Student: The target is a surface-adhesin protein E-like domain-containing protein from Cyanophyceae.
Target sequence: MLQRLYRIVPLPFITLILVSGLEPVSAEETLIDAQCQLYPPINVTANCSVASFIDPAKVEIYNDDRKFWRRVDYYRRGSDRNQITRSLLYENVDCIERKIATLRTIDYSRTGQYSQIKPLKFILPEQQTGAQKNIVSFVCNLQ
Starting binder, the first reference: MENLSPEELEDKKAIQERVARVSKGGGKKQRILAAQVVSAQAIDDAEDEETAKALRKVGKVILKELRS

Structure prediction before any mutation:
């Protein structure tokens, strides 16, 4: 008979995904570290090779531990379409010992993505790169 | 201003706003670094060489102002 109640959105929206209606106040991702030429030549296509970002609003706090996703953008694209252009790293920082581990990675290229779960291995302060020291300092000083 | 077109001035404003967001709470060195990174991403994302050339020009102006 008459009425079929289909207050369903048009066909392009037949997959209705329920997005969480309660979002924390999100901050823009913060630049944590980058490798850039100090005085780049004029006309260089890009003067940075890599940059790291963390969204401080999405850092998970567990006592003295911090767990978070870090976004790494790679610049200077060659002809290899399988070259990594972006990585997402799920990291755990212990703010007492100030050590850091990568638990999972998602690597992106122009042709696809690859996920990997990493064995737990903490990098101690004396073995940390400058970028890792900046990351530890940033997440441990969050208010 | 004589050196930038209206379109390039809008690009400059957009880049400066993103630089401010990603370098929030940072000093002059952090803003310079953010300007380098944001400009590099914008140039990388450009659809054609004409746009990339304009964005390189804009990036140079921003960096000159930040370093002065």
């Amino acid at each position: 008979m008459l009425q079929r109640l289909y207050r369903i959105v048009p066909l392009p929206f037949i997959t209705l995904i329920l997005v969480s209606g309660l979002e924390p106040v999100s901050a823009e991702e913060t630049l944590i570290d980058a490798q850039c030429q100090l005085y780049p030549p004029i006309n260089v296509t890009a003067n940075c090779s890599v940059a790291s970002f963390i969204d401080p609003a999405k850092v998970e706090i567990y006592n003295d531990d911090r767990k978070f996703w870090r976004r790494v953008d790679y610049y200077r694209r060659g002809s290899d379409r399988n070259q990594i252009t972006r990585s997402l790293l799920y990291e755990n920082v212990d703010c007492i010992e100030r050590k850091i581990a990568t638990l999972r990675t998602i690597d992106y290229s122009r042709t696809g993505q690859y996920s990997q779960i990493k064995p737990l291995k903490f990098i101690l302060p004396e073995q940390q790169t400058g970028a890792q020291k900046n990351i530890v300092s940033f997440v441990c000083n969050l208010q | 201003m004589e050196n930038l077109s209206p379109e390039e001035l809008e690009d400059k404003k957009a880049i400066q706003e993103r630089v401010a967001r990603v370098s929030k709470g940072g000093g002059k060195k952090q803003r310079i670094l953010a300007a380098q990174v944001v400009s590099a991403q914008a140039i990388d994302d450009a659809e054609d060489e004409e746009t990339a050339k304009a964005l390189r020009k804009v990036g140079k102006v921003i960096l000159k102002e930040l370093r002065s």

Tutor: Every structure and binding outcome here is computed, not measured: each verdict is a prediction that rests on a modelled interface.

Student: What consequence does Val22Gly + Gln41Tyr, in binder helices 1 and 2, have for binding?

Tutor: Binding is predicted to become weaker. In the reference, binder Val22 packs against the target's Leu31 and shares a backbone-backbone hydrogen bond with it, while Gln41 hydrogen-bonds to the target's Tyr75. The variant has no reliable modelled pose, so its new contacts can't be read. Glycine has no side chain to pack with, which may contribute, but the two mutations aren't separated. The reference stays.

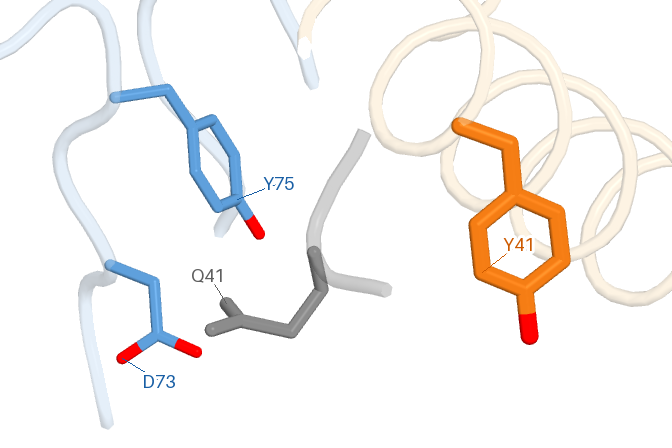
Close-up of Gln41Tyr near target residues Asp73 and Tyr75, with the old side chain in gray, the new one in orange and the target in blue. Only one of the repeated predictions is pictured each time, with dashes for its possible hydrogen bonds; some don't hold up in repeat predictions, and the text doesn't count them.

Student: Were the binder to carry Arg21Phe + Val22Met, both in helix 1, how would it fare relative to the reference?

Tutor: Likely worse than the reference. Binder Arg21 forms a salt bridge with the target's Glu28, and Val22 holds its place on Leu31. The model gives no dependable pose for the replacements. Phenylalanine carries no charge, so it can't keep the salt bridge; that is a plausible part of the loss, though Val22Met may share it. The reference is unchanged.

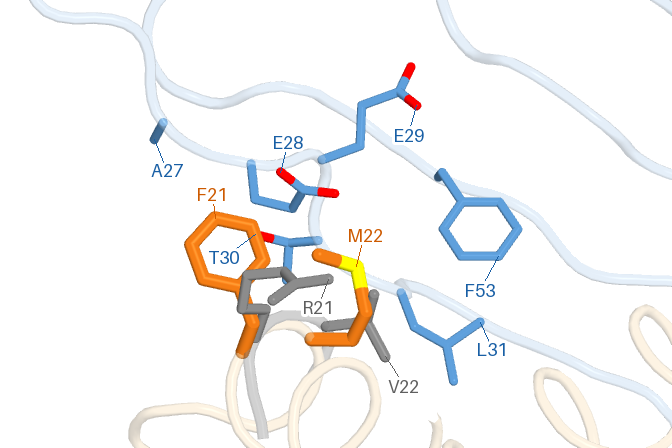
Close-up of Val22Met and Arg21Phe near target residues Ala27, Glu28, Glu29, Thr30, Leu31 and Phe53.

Student: Does Arg18Glu + Gln30Glu, in helices 1 and 2, weaken the interaction?

Tutor: Yes, it is predicted to weaken it. Binder Arg18 has mixed surroundings: a salt bridge with the target's Glu28, but a like charge nearby in Arg71. Gln30's side chain hydrogen-bonds to the backbone of Leu31. The variant's pose is too uncertain to interpret. A glutamate at 18 would face Glu28 with matching negative charge, a likely penalty, but the effect of Gln30Glu can't be told apart. The reference stays.

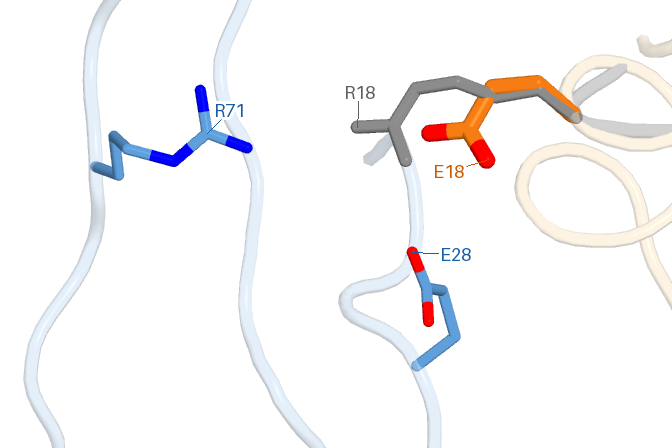
Close-up of Arg18Glu near target residues Glu28 and Arg71.

Student: Does Glu17Lys + Leu33Lys, in helices 1 and 2, leave binding intact?

Tutor: No, the prediction is that it impairs binding. Glu17 has no steady contact with the target, whereas binder Leu33 packs against Leu31, Ala34 and Cys36 on target strands. No trustworthy pose emerges for the variant. Placing a charged lysine against that largely nonpolar patch probably costs binding, though Glu17Lys came along too. The reference carries on.

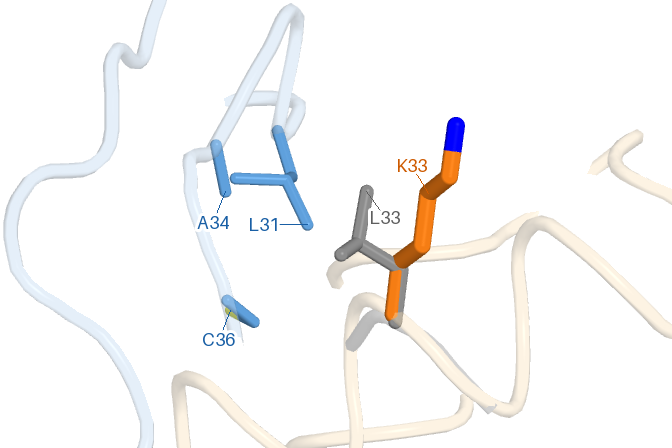
Close-up of Leu33Lys near target residues Leu31, Ala34 and Cys36.

Student: What consequence does Ala34Ser + Gln36Lys, both in helix 2, have for binding?

Tutor: Weaker binding is predicted. Binder Ala34 makes only slight contact with the target's Leu31. Gln36 does more, packing on Cys36 and hydrogen-bonding to the backbone of the target's Gln37. The new contacts can't be modelled with confidence. Lysine brings a positive charge where a neutral side chain sat, which may be the trouble, but this pair alone can't prove it. The reference stays.

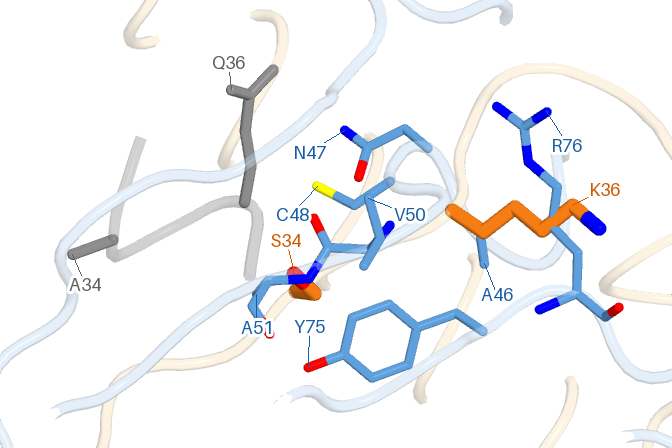
Close-up of Gln36Lys and Ala34Ser near target residues Ala46, Asn47, Cys48, Val50, Ala51, Tyr75 and Arg76.

Student: Were the binder to carry Leu33Gln + Lys60Thr, in helices 2 and 3, how would it fare?

Tutor: Likely worse than the reference. Leu33 again gives up its packing residue on the target's Leu31, Ala34 and Cys36, while Lys60 only grazes the target's Ile42 and Asn43. The modelled pose is not dependable. Glutamine is uncharged but still polar, so polarity alone may suit this patch poorly. Lys60Thr can't be excluded as a contributor. The reference is kept.

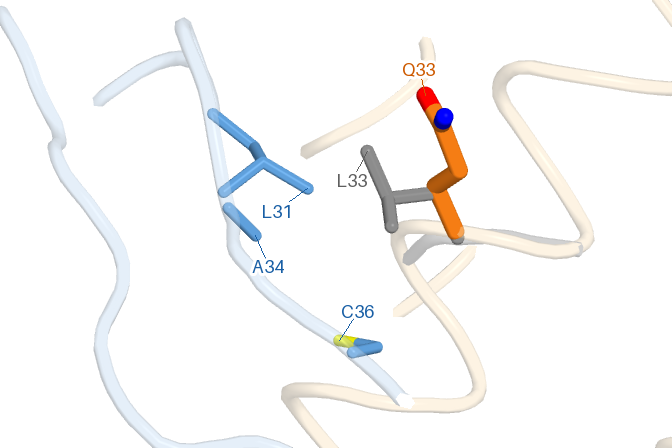
Close-up of Leu33Gln near target residues Leu31, Ala34 and Cys36.

Student: Does Gln36Asn + Arg56Trp, in helices 2 and 3, weaken the interaction?

Tutor: No, the interaction is predicted to be essentially unaffected. Gln36 contacts the target's Cys36 and the backbone of Gln37; Arg56 packs on the loop residue Asn43. The variant's own contacts remain unclear. Asparagine keeps the same uncharged amide group as glutamine, which may be why the change is tolerated. With no gain, the reference stays.

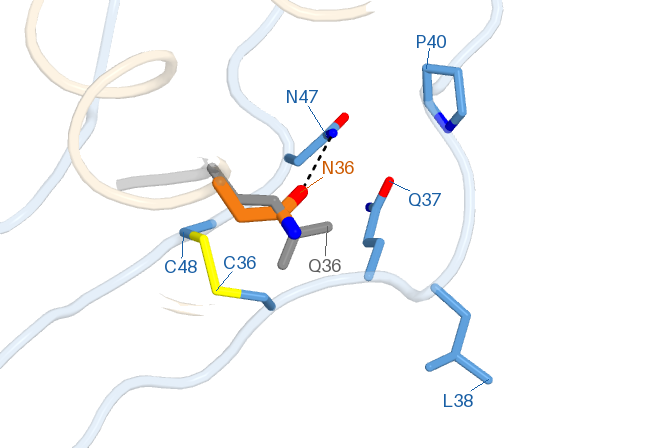
Close-up of Gln36Asn near target residues Cys36, Gln37, Leu38, Pro40, Asn47 and Cys48.

Student: Does Asp45Glu + Arg56Glu, in helices 2 and 3, leave binding intact?

Tutor: Yes, essentially untouched, by the prediction. Asp45 has no steady target contact, and its replacement keeps the negative charge. Arg56Glu reverses a charge, yet Arg56's contact was only packing on the target's Asn43, not a salt bridge. That may be why little is lost, although no firm pose supports the reading. The reference remains.

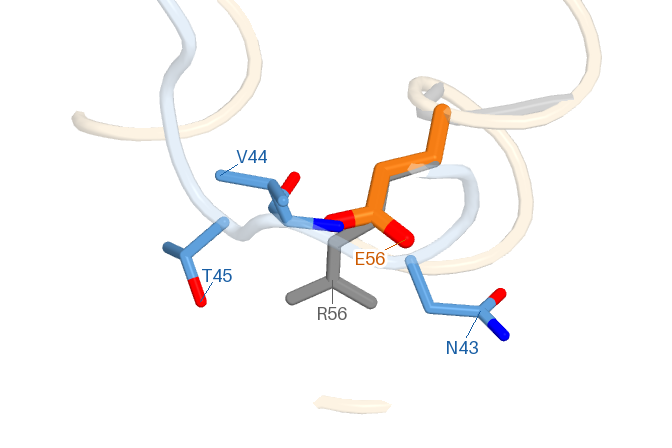
Close-up of Arg56Glu near target residues Asn43, Val44 and Thr45.

Student: What consequence does Gln30Asn + Leu33Tyr, both in helix 2, have for binding?

Tutor: Binding is expected to become weaker. Gln30's side chain hydrogen-bonds to the backbone of the target's Leu31, and Leu33 packs on Leu31, Ala34 and Cys36. The model can't place the variant securely. Tyrosine is bulkier than leucine and adds a polar hydroxyl, so it may fit poorly; the shorter asparagine may matter as well. The reference stays.

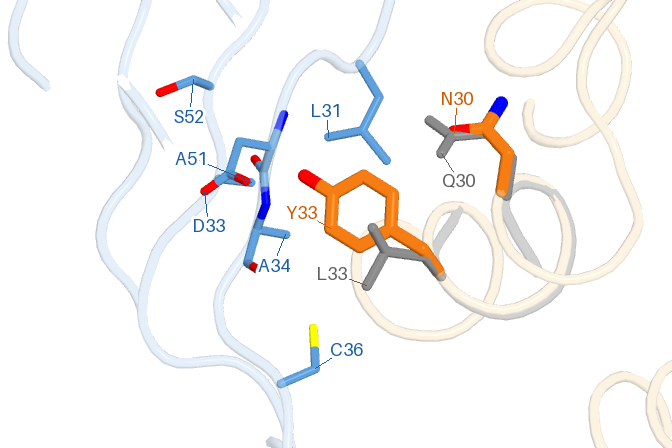
Close-up of Leu33Tyr and Gln30Asn near target residues Leu31, Asp33, Ala34, Cys36, Ala51 and Ser52.

Student: Were the binder to carry Leu33Ile + Gln41Phe, both in helix 2, how would it fare?

Tutor: Likely worse than the reference. Isoleucine is as nonpolar as leucine and similar in size, so the old packing on the target's Leu31, Ala34 and Cys36 doesn't readily explain a loss there. Phenylalanine, however, cannot keep Gln41's side-chain hydrogen bond to Tyr75, which is the more natural suspect. Without a clear pose, that remains a guess. The reference stays.

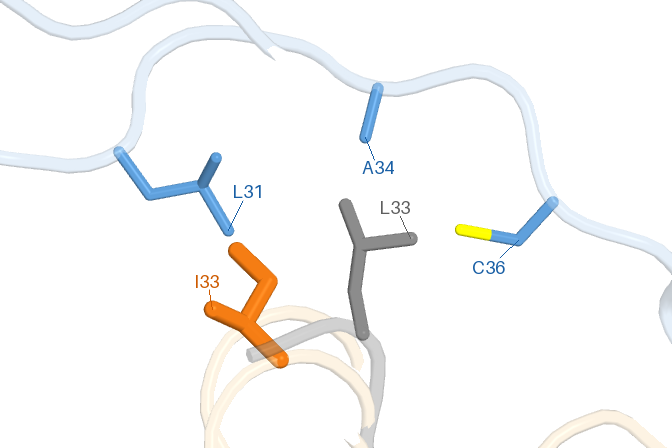
Close-up of Leu33Ile near target residues Leu31, Ala34 and Cys36.

Student: Does Gln41Arg + Ile43Pro, both in helix 2, weaken the interaction?

Tutor: Yes, the predicted interaction weakens. Gln41 contacts the target's Tyr75, and Ile43 packs on Thr45. The variant has no pose worth reading. Proline tends to disrupt a helix, so Ile43Pro could disturb more than its own contact, while Gln41Arg adds a charge beside Tyr75. Their shares can't be divided. The reference is unchanged.

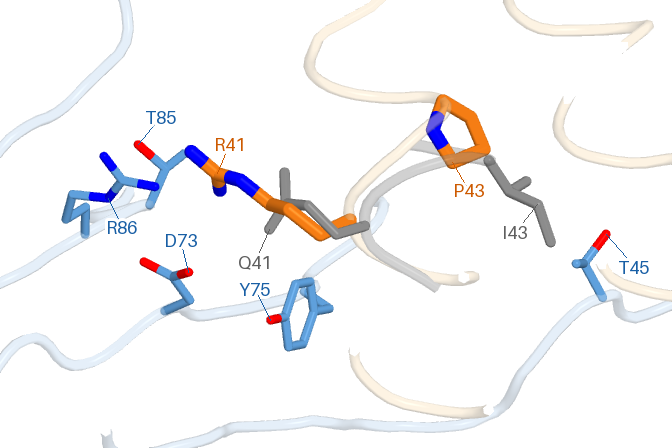
Close-up of Gln41Arg and Ile43Pro near target residues Thr45, Asp73, Tyr75, Thr85 and Arg86.

Student: Does Leu33Lys + Val38Ile, both in helix 2, leave binding intact?

Tutor: No, it is predicted to impair binding. Val38 has no steady target contact, and isoleucine is a close relative, so the likelier cause is Leu33Lys, which again sets a charge against the target's Leu31, Ala34 and Cys36. The same replacement also came with a loss beside Glu17Lys. The variant's pose is uncertain, and the reference stays.

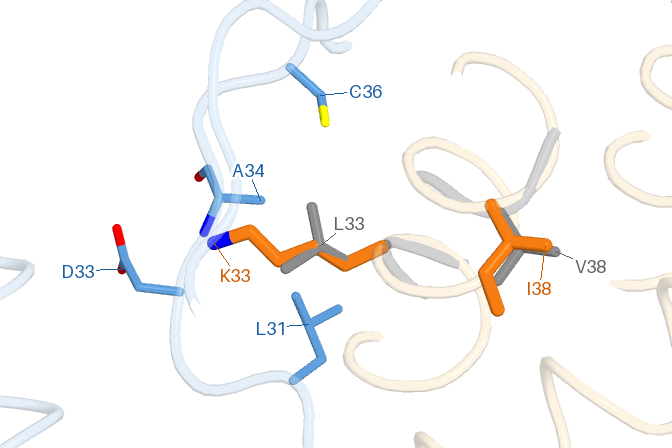
Close-up of Leu33Lys and Val38Ile near target residues Leu31, Asp33, Ala34 and Cys36.

Student: What consequence does Gln36Asp + Leu63Met, in helices 2 and 3, have for binding?

Tutor: Weaker binding, the model predicts. Gln36 packs on the target's Cys36 and hydrogen-bonds to Gln37's backbone; Leu63 makes only marginal contact with Asn47. Aspartate is about the size of asparagine, which was tolerated here alongside Arg56Trp, so its negative charge is a reasonable suspect. The pose is unresolved and Leu63Met is not ruled out. The reference stays.

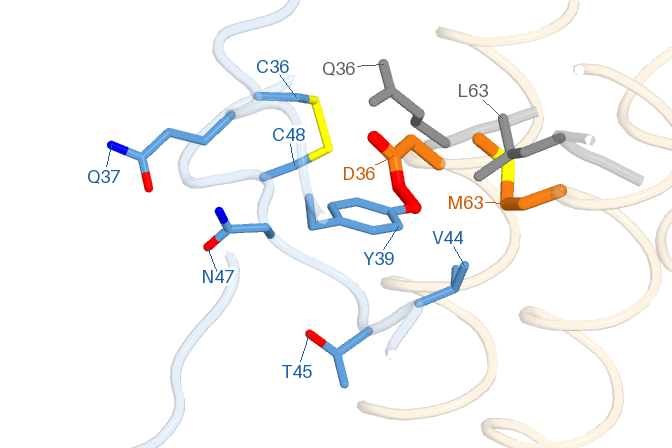
Close-up of Gln36Asp and Leu63Met near target residues Cys36, Gln37, Tyr39, Val44, Thr45, Asn47 and Cys48.

Student: Were the binder to carry Leu33Tyr + Val37Leu, both in helix 2, how would it fare?

Tutor: Likely worse than the reference. Both residues belong to the nonpolar contact: Leu33 on the target's Leu31, Ala34 and Cys36, and Val37 on Leu31, Ala51 and Phe53. Both replacements are larger, so crowding is possible, but no solid pose shows it, and neither mutation can be blamed alone. The reference holds.

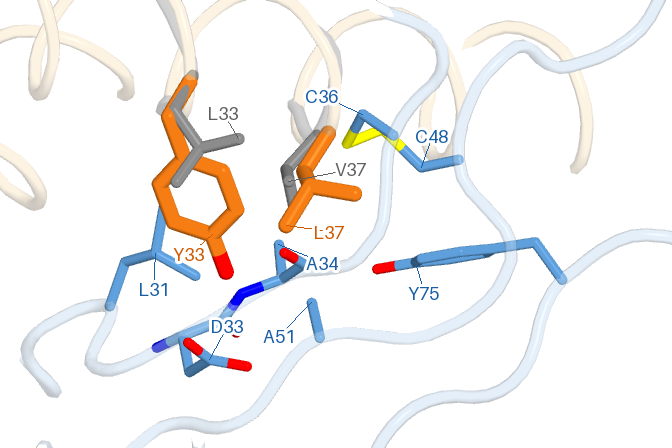
Close-up of Val37Leu and Leu33Tyr near target residues Leu31, Asp33, Ala34, Cys36, Cys48, Ala51 and Tyr75.

Student: Does Arg18Lys + Val22Thr, both in helix 1, weaken the interaction?

Tutor: Yes, it is predicted to weaken. Lysine keeps Arg18's positive charge, so charge alone doesn't explain a loss near the target's Glu28. Threonine resembles valine in size but is more polar, which may suit packing on Leu31 less well. The pose is too doubtful to settle it. The reference stays.

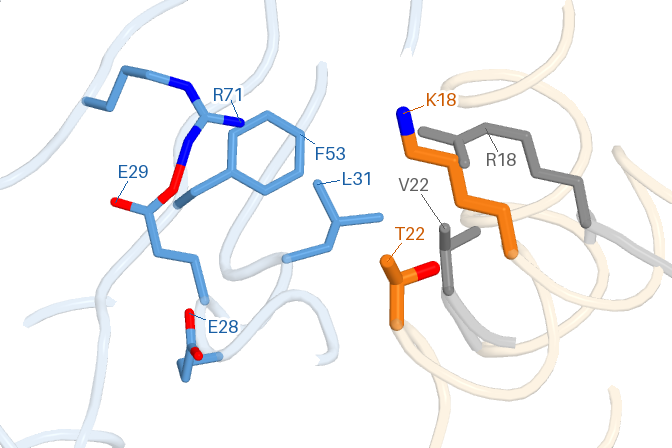
Close-up of Val22Thr and Arg18Lys near target residues Glu28, Glu29, Leu31, Phe53 and Arg71.

Student: Does Ala34Ser + Arg56Tyr, in helices 2 and 3, leave binding intact?

Tutor: Yes, essentially untouched in the prediction. Here the pose is readable, though shifted. Ser34 touches the target's Leu31 as lightly as Ala34 did, and Tyr56 exchanges Asn43 for Val44 and Thr45. Binder Glu7 and Asp11 also gain salt bridges with the target's Arg4, yet there is no net benefit, and the contacts don't say why. The reference stays.

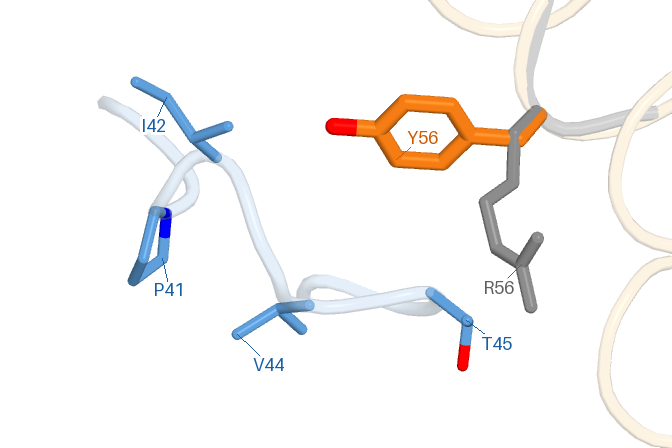
Close-up of Arg56Tyr near target residues Pro41, Ile42, Val44 and Thr45.

Student: What consequence does Lys24Pro + Asp44Tyr, in a loop and helix 2, have for binding?

Tutor: Binding is predicted to become stronger. Asp44 had a salt bridge with the target's Arg77. Tyr44 gives that up but packs on Tyr75, Arg76 and Arg77, and its side chain hydrogen-bonds to Arg76's backbone. A broad aromatic that can also hydrogen-bond plausibly suits this surface. Pro24 only brushes Thr30, and the pose shifts, so the credit isn't isolated. This variant becomes the reference, and both mutations carry forward.

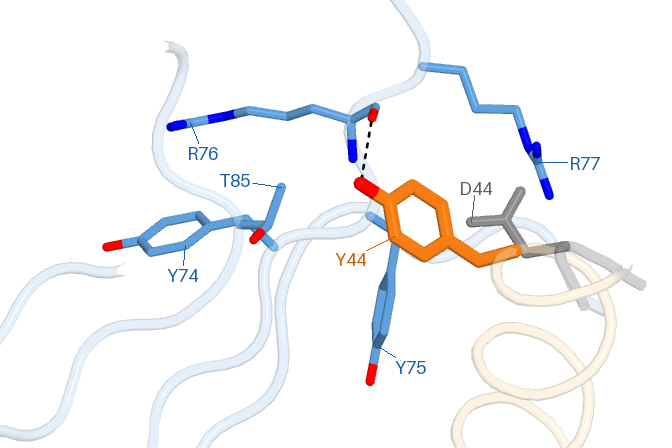
Close-up of Asp44Tyr near target residues Tyr74, Tyr75, Arg76, Arg77 and Thr85.

Student: Were the new reference to carry Val22Ile + Arg67Ala, in helices 1 and 3, how would it fare?

Tutor: Likely better than the reference. Ile22 keeps the backbone hydrogen bond with the target's Leu31 and the packing on Leu31 and Phe53. Its slightly larger nonpolar side chain may fill that contact better, though the listed contacts are the same. Arg67 barely reached Leu38, and Ala67 has no steady contact, so little seems lost there. Both mutations join the reference.

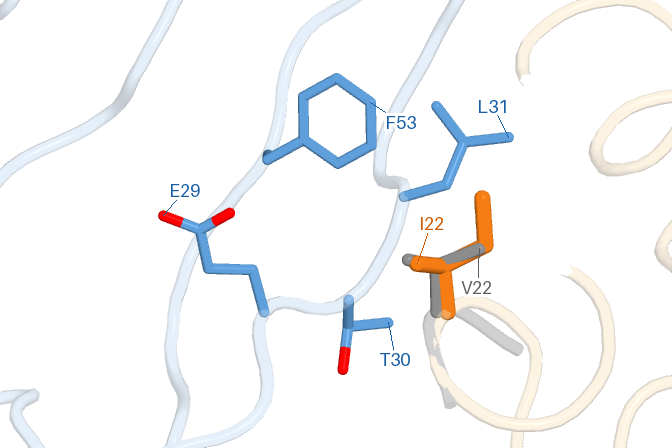
Close-up of Val22Ile near target residues Glu29, Thr30, Leu31 and Phe53.

Student: Does Gln30Met + Ala40Thr, both in helix 2, weaken the interaction with this updated reference?

Tutor: No, the interaction is predicted to tighten, and by a large margin. Met30 loses Gln30's hydrogen bond to Leu31's backbone and touches that residue only lightly. Ala40 packed on the target's Ala46 and Cys48; Thr40 packs on Cys48 and Tyr75, and its side chain hydrogen-bonds to Cys48's backbone. That added polar contact may help, but Met30's share is unknown. Both mutations are carried forward.

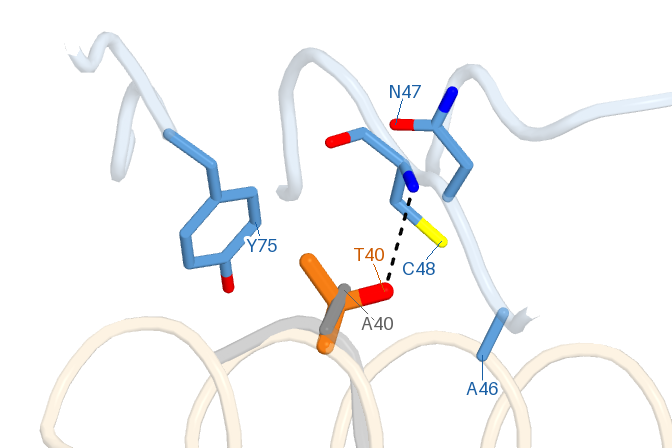
Close-up of Ala40Thr near target residues Ala46, Asn47, Cys48 and Tyr75.

Student: Which design stands as the overall best?

Tutor: The one holding Val22Ile, Lys24Pro, Gln30Met, Ala40Thr, Asp44Tyr and Arg67Ala, predicted to bind far better than the start.
Final binder: MENLSPEELEDKKAIQERVARISPGGGKKMRILAAQVVSTQAIYDAEDEETAKALRKVGKVILKELAS

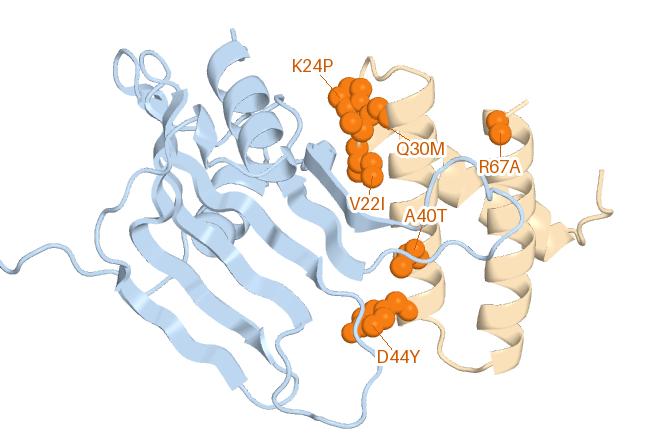
The whole final complex, with the target in pale blue, the binder in pale orange and the side chains that differ from the start as orange spheres.

Student: So what does this target want from a binder?

Tutor: The predictions favor a nonpolar core flanked by selective polar contacts. At the core, binder Leu33 packs on the target's Leu31, Ala34 and Cys36. Every replacement tried there came with a loss, always beside another mutation, so keep leucine and especially avoid charge. Val37 adds nonpolar packing nearby. At 22, isoleucine is favored; glycine, methionine and threonine all accompanied losses.

Around the core, position 36 seems to want a neutral amide: asparagine was tolerated, while the variants with lysine or aspartate fell. Keep Gln41 for its hydrogen bond to Tyr75, since tyrosine, phenylalanine and arginine all came with losses. Threonine at 40 and tyrosine at 44 offer both packing and hydrogen bonds, although each arrived with a partner. Keep Arg18 too, with less certainty about why, and avoid proline at 43.

Position 30 is puzzling: methionine came with the large gain despite losing a hydrogen bond, while glutamate and asparagine came with losses. Position 56 is forgiving, as tryptophan, glutamate and tyrosine all left predicted binding about level. Effort is better spent on helix 2 and position 22.